# Side-chain recognition between a minibinder and a Pusillimonas isomerase

The target is an isomerase from Pusillimonas, possibly a single domain of it.

Target sequence: MAELAAYYEQLSLGNLERLGRFYAEQARFKDPFNDVVGVDAIQSIFRHMFDTVQQPRFVVHDTIVQGDKGFLVWSFHFYSTGGRTARAWEIKGGSHVQWGSDGRIVLHRDYWDAAEELYEKLPVLGGLMRYLKRKLAVPVVR

Starting binder: GFNFDDDDALMTEEDFEEIMDELEDEEEEIQFLIWAFGGAGGEPNRERVARMMEETREEFDALKNLVRELLEEALAAQ

Structure prediction before any mutation:
């Protein structure tokens, strides 16, 4: 676990080749946008993401290990140039990992909420979503 | 800018134009991020991403209509 957390925090385009040291050849990787099998597919996802956004970095805040399973609590930071001006982003999430008998990951699933972490953080879209939530909420009379 | 957190706020035509312009920019940002996070990973993944991008476009169209309704309500209250 500690080596995995350190690798997460050191991830860069230059060290993605090292994924094979941590992941089984046929590891399954799932997140809100992906559901793939194979370390080559996982490398492609991370390479594309790191090549597309600016200054990507993980910060690992906590780790939990129980037997052959682990959970990492992290934040993912980057800048995006998809709009007229660059935007700074922080996505808070967690990773469930399961190790196989050889000590490499066979299952990896990222959990994070795209609505909370992406949509609600945009000024106008976030404002509209808060407005709609208020119009749909049941009043609390106490 | 317009305060979406104030239920009593009345949208002006200037507010409307700024909101619509910013929504287009925010849609572009979200589409870029969908591509950044899901644009690799093979054929089933590409189909899912294409569907997500189309659904996002449809959702932003609906939000633009909501903003038009808010302007109409504000003008009617004058």

Every structure and binding outcome described here is computed rather than measured.

## Step 1

The starting design, as the current lead, receives F to N at position 4, L to V at 23, E to F at 26 and L to E at 66. With these substitutions, it is predicted to bind far less tightly. No reliable pose emerges. Plausibly, the changes erode hydrophobic cover of target V124, L128 and L132, while phenylalanine cannot replace binder E26's hydrogen bonds to the target's V124 and L125 backbone.

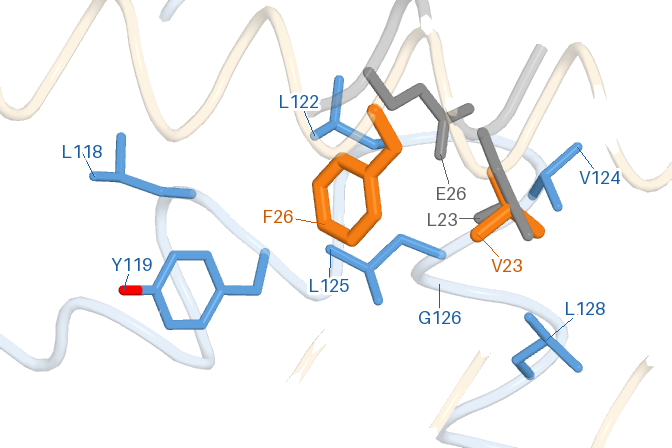
E to F at 26 and L to V at 23, overlaid on the earlier pose near target V124 and L125, with old side chains gray, new ones orange and target residues blue. In every panel, a dashed line is a polar contact in that particular model; the text counts only contacts that most of the models share.

## Step 2

The substitutions are D to K at position 25, E to L at 26 and 28, and V to L at 67. Against the current lead, predicted binding is far weaker. The pose is uncertain, but lysine probably repels target R84 and R87, which binder D25 pairs with, and leucine cannot make binder E26's hydrogen bonds.

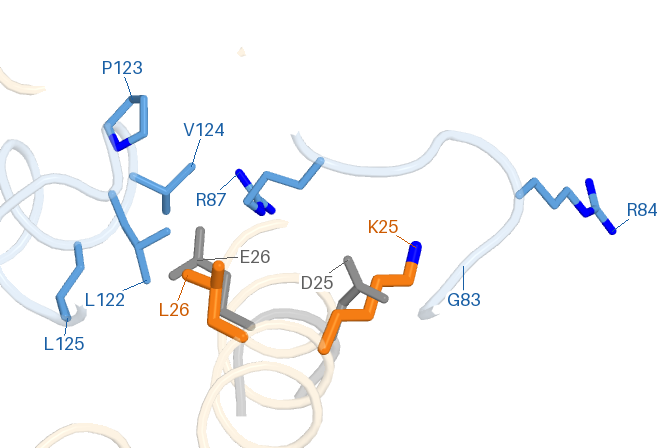
E to L at 26 and D to K at 25, with target R84, R87 and V124.

## Step 3

This variant has E to D at position 29 and W to Y at 35. Its predicted affinity decreases. The shorter acid retains bonds to target S80, G83 and R87 but loses its hydrogen bond and packing with W89. Binder Y35 preserves the contacts with target H48 and adds T52, so lost reach at 29 is the likelier cause.

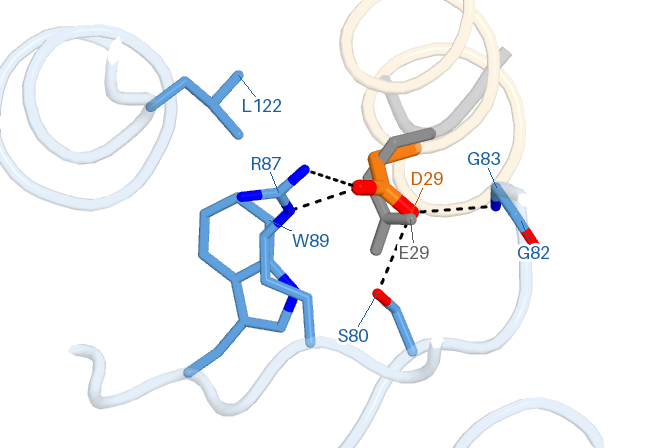
E to D at 29, with target S80, R87 and W89.

## Step 4

Once E to Y at position 29 and F to M at 37 are introduced, the binder is expected to bind more loosely. Tyrosine hydrogen-bonds to target T85 but gives up the R87 salt bridge and the bonds to S80 and W89. Methionine occupies the phenylalanine's hydrophobic pocket without reaching target M49. Either loss could matter.

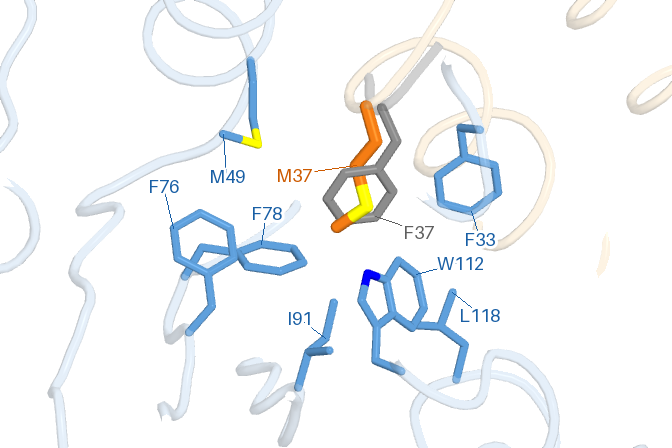
F to M at 37, with target F33, M49, F78 and W112.

## Step 5

In the variant with F to H at position 4, A to R at 36, G to F at 38 and N to Y at 45, predicted recognition is far poorer. It has no dependable pose. Larger side chains may crowd target T52, F33 and N34, where the current lead places small residues.

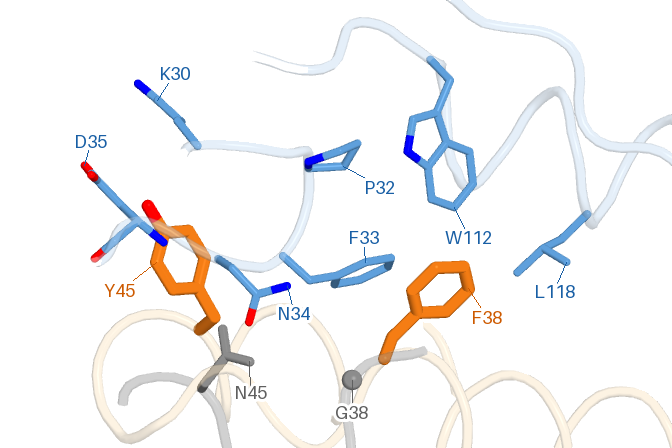
N to Y at 45 and G to F at 38, with target F33 and N34.

## Step 6

The binder with E to K at position 22 and I to P at 34 falls far short of the current lead in predicted binding. Lysine still touches target V124 but forfeits the salt bridges to R84 and R87. Proline keeps contact with target F33, yet may distort the binder's first helix because it cannot donate a backbone hydrogen bond.

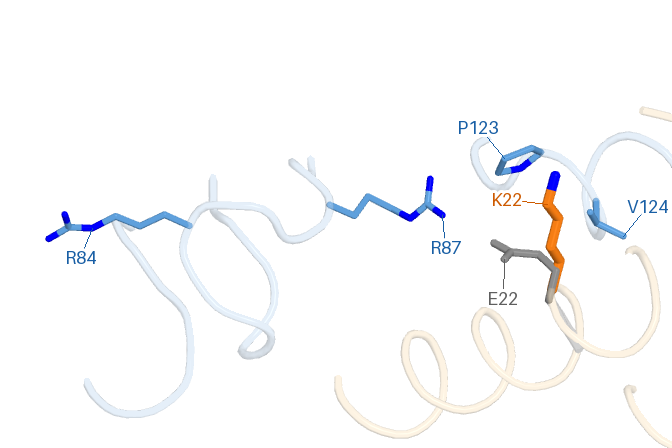
E to K at 22, with target R84, R87 and V124.

## Step 7

With F to W at position 4, D to P at 7, T to N at 56 and K to R at 64, the binder is predicted to bind less tightly. The larger ring trades target V124 for Y131, and binder N56 hydrogen-bonds to target Y119. Binder positions 5 and 7 lose their salt bridges to target R134, while 64 makes no lasting contact. No single cause is isolated.

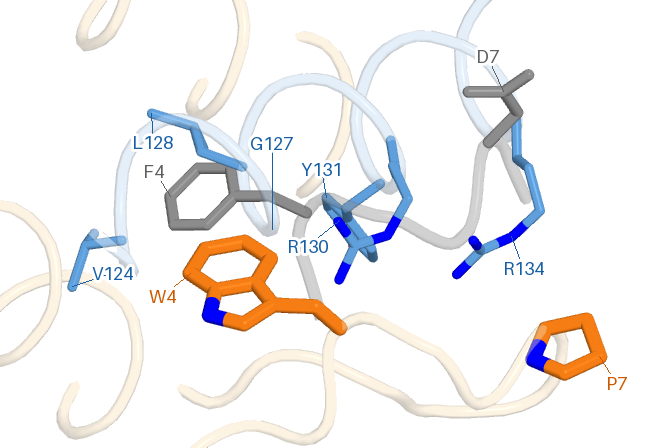
F to W at 4 and D to P at 7, with the old binder overlaid on the new pose near target Y131 and R134.

## Step 8

The substitutions are F to L at position 4 and D to F at 7. Variant and current lead are predicted to bind about equally, and neither change is kept. Leucine rests against target P123 and V124, while the new phenylalanine covers G127, L128 and Y131. The salt bridges to target R134 disappear again, so they are either dispensable or offset by this packing.

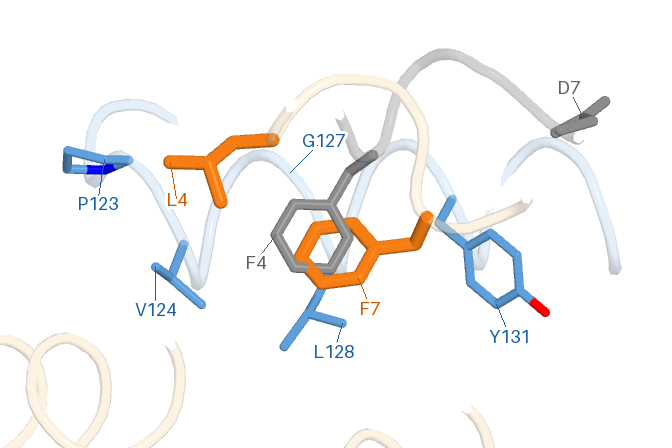
F to L at 4 and D to F at 7, with the old binder overlaid on the new pose near target V124 and Y131.

## Step 9

This variant has I to L at position 19 and L to V at 66. Its predicted affinity is roughly maintained, and the current lead stays. Binder L19 engages target V124 more fully, and binder V66 still meets target L132. These conservative exchanges appear to preserve the hydrophobic surface.

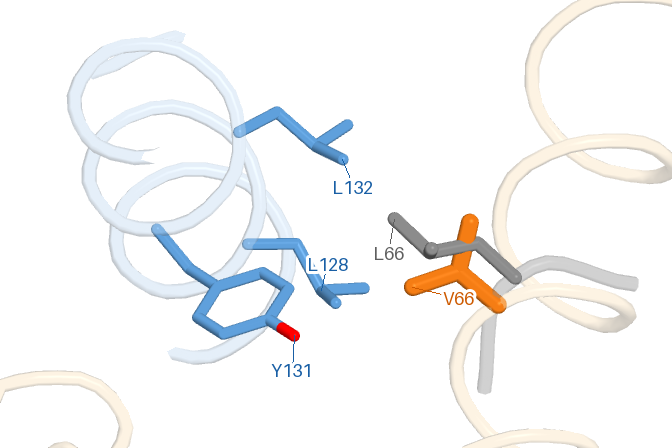
L to V at 66, with target L128, Y131 and L132.

## Step 10

Once F to W at position 4, E to R at 13, A to G at 40 and T to N at 56 are introduced, the binder is expected to bind more tightly. It becomes the current lead, with all four carried forward.

Tryptophan lies across target G127, L128 and Y131. Where alanine rested against target S44 and H48, glycine forms backbone hydrogen bonds with S44 and I45, probably because losing the methyl group permits closer approach. Binder R13 and N56 make no persistent contact. Since binder W4 and N56 also occur in the unfavorable step 7, glycine is an attractive explanation, though it is not tested alone.

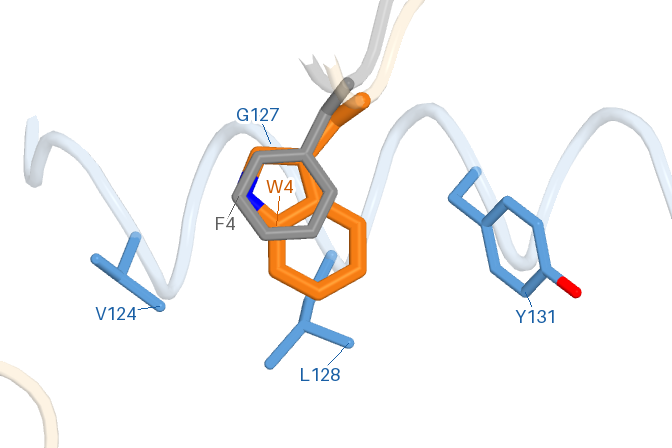
F to W at 4, with target G127, L128 and Y131.

## Step 11

In the variant with W to Y at position 4, I to W at 19, L to Y at 23 and E to L at 26, predicted recognition is far poorer. Its placement is unresolved. Bulky rings may overfill the space around target V124, and binder E26's hydrogen bonds to the target backbone are again sacrificed.

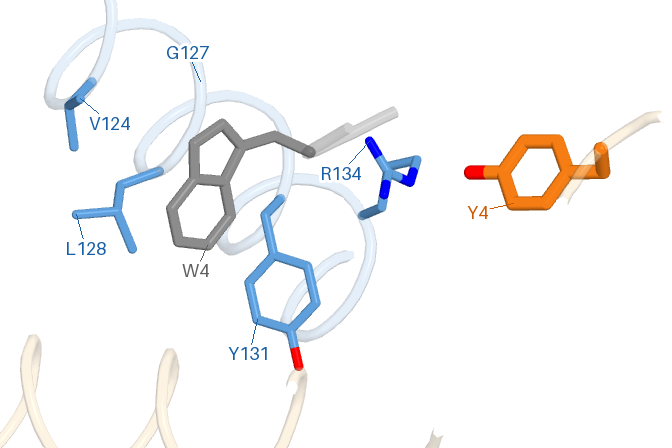
W to Y at 4, overlaid on the earlier pose near target L128 and Y131.

## Step 12

The binder with I to L at position 19, E to L at 28, L to F at 33 and L to I at 66 greatly underperforms the current lead in predicted binding. Phenylalanine extends the leucine's packing from target F78 and W89 to I91 and L118. However, binder E29 loses its hydrogen bond to target W89, and position 66 leaves target L132. The ring may gain contact at its neighbors' expense.

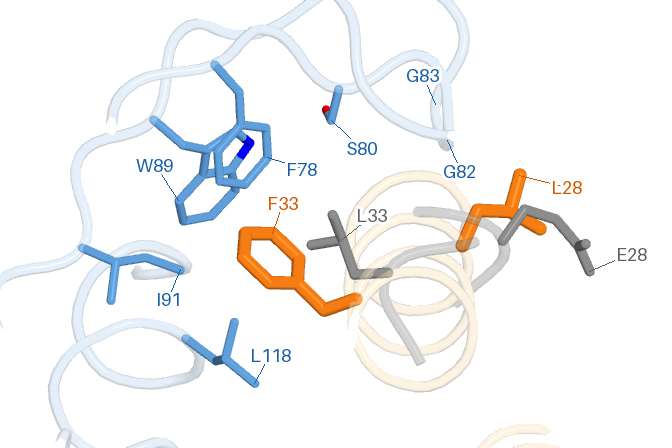
L to F at 33 and E to L at 28, with target F78, G82 and W89.

## Step 13

With E to M at position 22 and R to M at 48, the binder is predicted to bind far less tightly. The methionines preserve packing against target V124 and F33, but not the salt bridges to R84 and R87 or the hydrogen bond to the F33 backbone. Binder D25 also loses its pairing with target R87, suggesting wider disruption of the polar network.

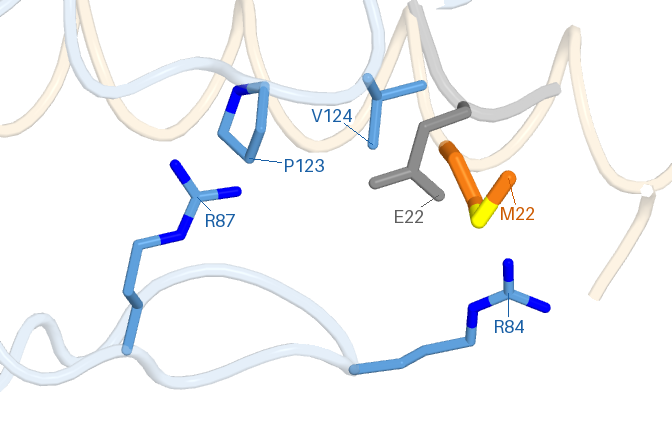
E to M at 22, with target R84, R87 and V124.

## Step 14

The substitutions are F to A at position 32, G to A at 40, N to D at 45 and A to S at 74. Against the current lead, predicted binding is weaker. Removing the ring uncovers target T52 and S80. Position 40 loses its backbone hydrogen bonds, and 45 its bonds to target F33 and N34. Any of these may contribute, while 74 stays off the interface.

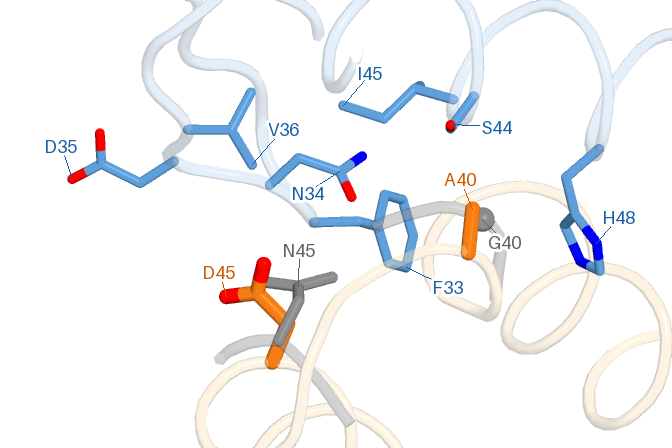
G to A at 40 and N to D at 45, with target N34, S44 and I45.

## Step 15

This variant has D to N at position 8 and L to A at 63. Its predicted affinity increases, and both substitutions enter the current lead. Position 8 has no stable target contact, and alanine only grazes target L128, which leucine packed against. Elsewhere, binder L23 gains target L125, binder N56 bonds to target Y119, and binder E29 bonds to the target's G82 backbone, although binder E22 loses its salt bridges. The helices may settle differently, but the contacts do not clearly explain the gain.

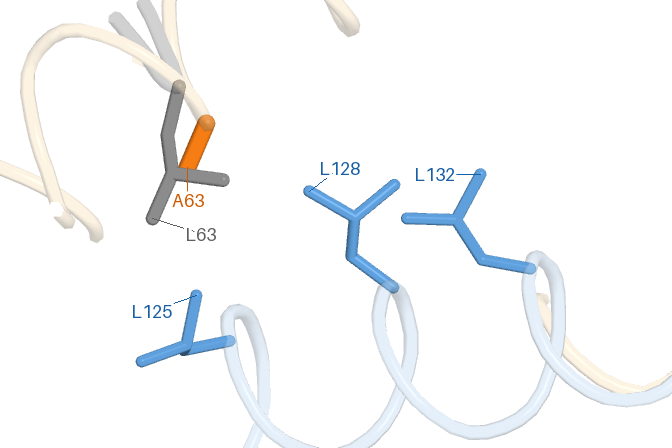
L to A at 63, with target L125, L128 and L132.

## Step 16

Once A to S at position 36 and G to T at 39 are introduced, the binder is expected to bind much as before, and neither is kept. The new residues hydrogen-bond to target T52 and H48, respectively, while binder N45 loses its bond to the target's F33 backbone. New polar contacts may only repay the cost of displacing water.

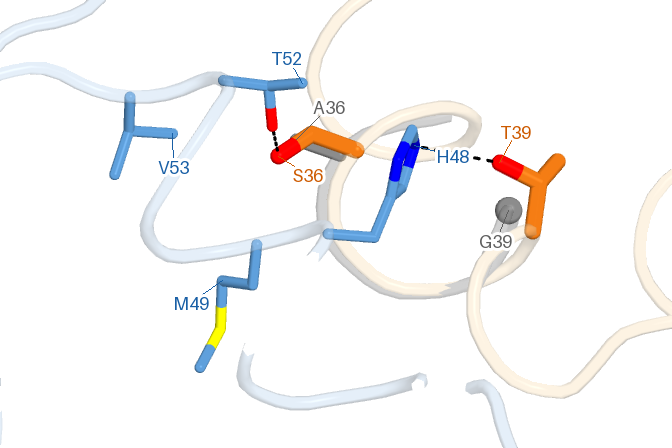
A to S at 36 and G to T at 39, with target H48 and T52.

## Step 17

In the variant with E to M at position 28, L to E at 33, G to K at 40 and R to L at 48, predicted recognition is far poorer. No trustworthy complex is obtained. Glutamate would bury a charge against target F78 and W89, and lysine could obstruct the close backbone approach to S44 and I45.

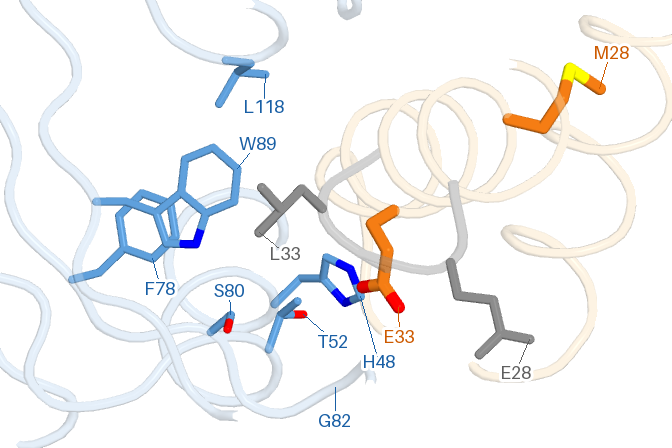
L to E at 33 and E to M at 28, with target F78, G82 and W89.

## Step 18

The binder with D to K at position 5, D to Q at 21, N to R at 45 and M to Y at 52 falls far below the current lead in predicted binding. Its pose is unclear. The changes remove acidic partners of target R130, R134 and R84, and may crowd target F33 and N34.

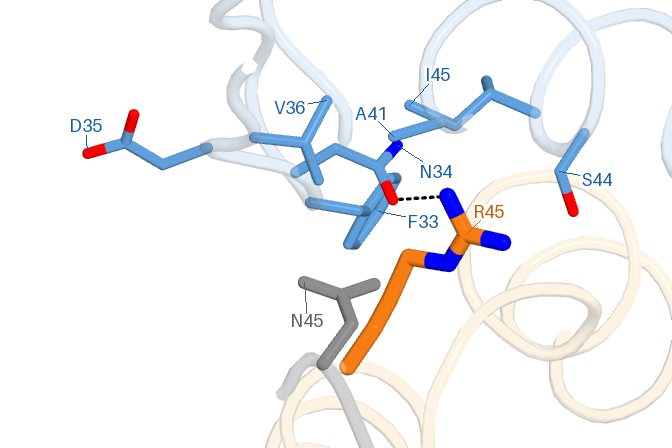
N to R at 45, with target F33, N34 and V36.

## What the target wants

The best design overall comes from step 15 and is predicted to bind far better than the start. It carries F to W at position 4, D to N at 8, E to R at 13, A to G at 40, T to N at 56 and L to A at 63.

Final binder: GFNWDDDNALMTREDFEEIMDELEDEEEEIQFLIWAFGGGGGEPNRERVARMMEENREEFDAAKNLVRELLEEALAAQ

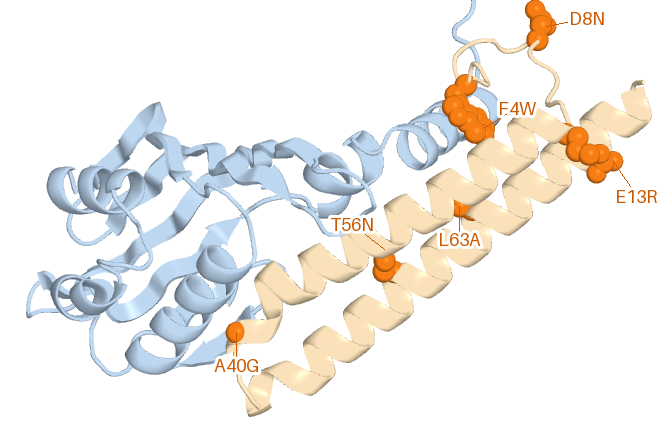
The final complex, with the target pale blue, the binder pale orange and side chains that differ from the start as orange spheres.

The predictions favor a fitted hydrophobic center: binder F37 in the pocket lined by target F33, M49, F76, F78, I91 and W112, and binder L33 against target F78 and W89. They also favor an aromatic residue from the binder's opening loop over target G127, L128 and Y131.

Around this center, they favor acids. Binder D25 pairs with target R84 and R87, binder E26 bonds to the target's V124 and L125 backbone, and binder E29 has the length to reach target W89. Both variants replacing binder E22 fare badly, although the best design does without its salt bridges. Small residues suit binder positions 40 and 63, and asparagines at 45 and 56 supply hydrogen bonds to target N34 and Y119.

Because substitutions come in groups, these individual preferences remain inferences. The predictions disfavor positive charge facing the target's arginines, charge or extra bulk at binder position 33, proline within the first helix, and large side chains where the binder closely approaches target N34 and S44.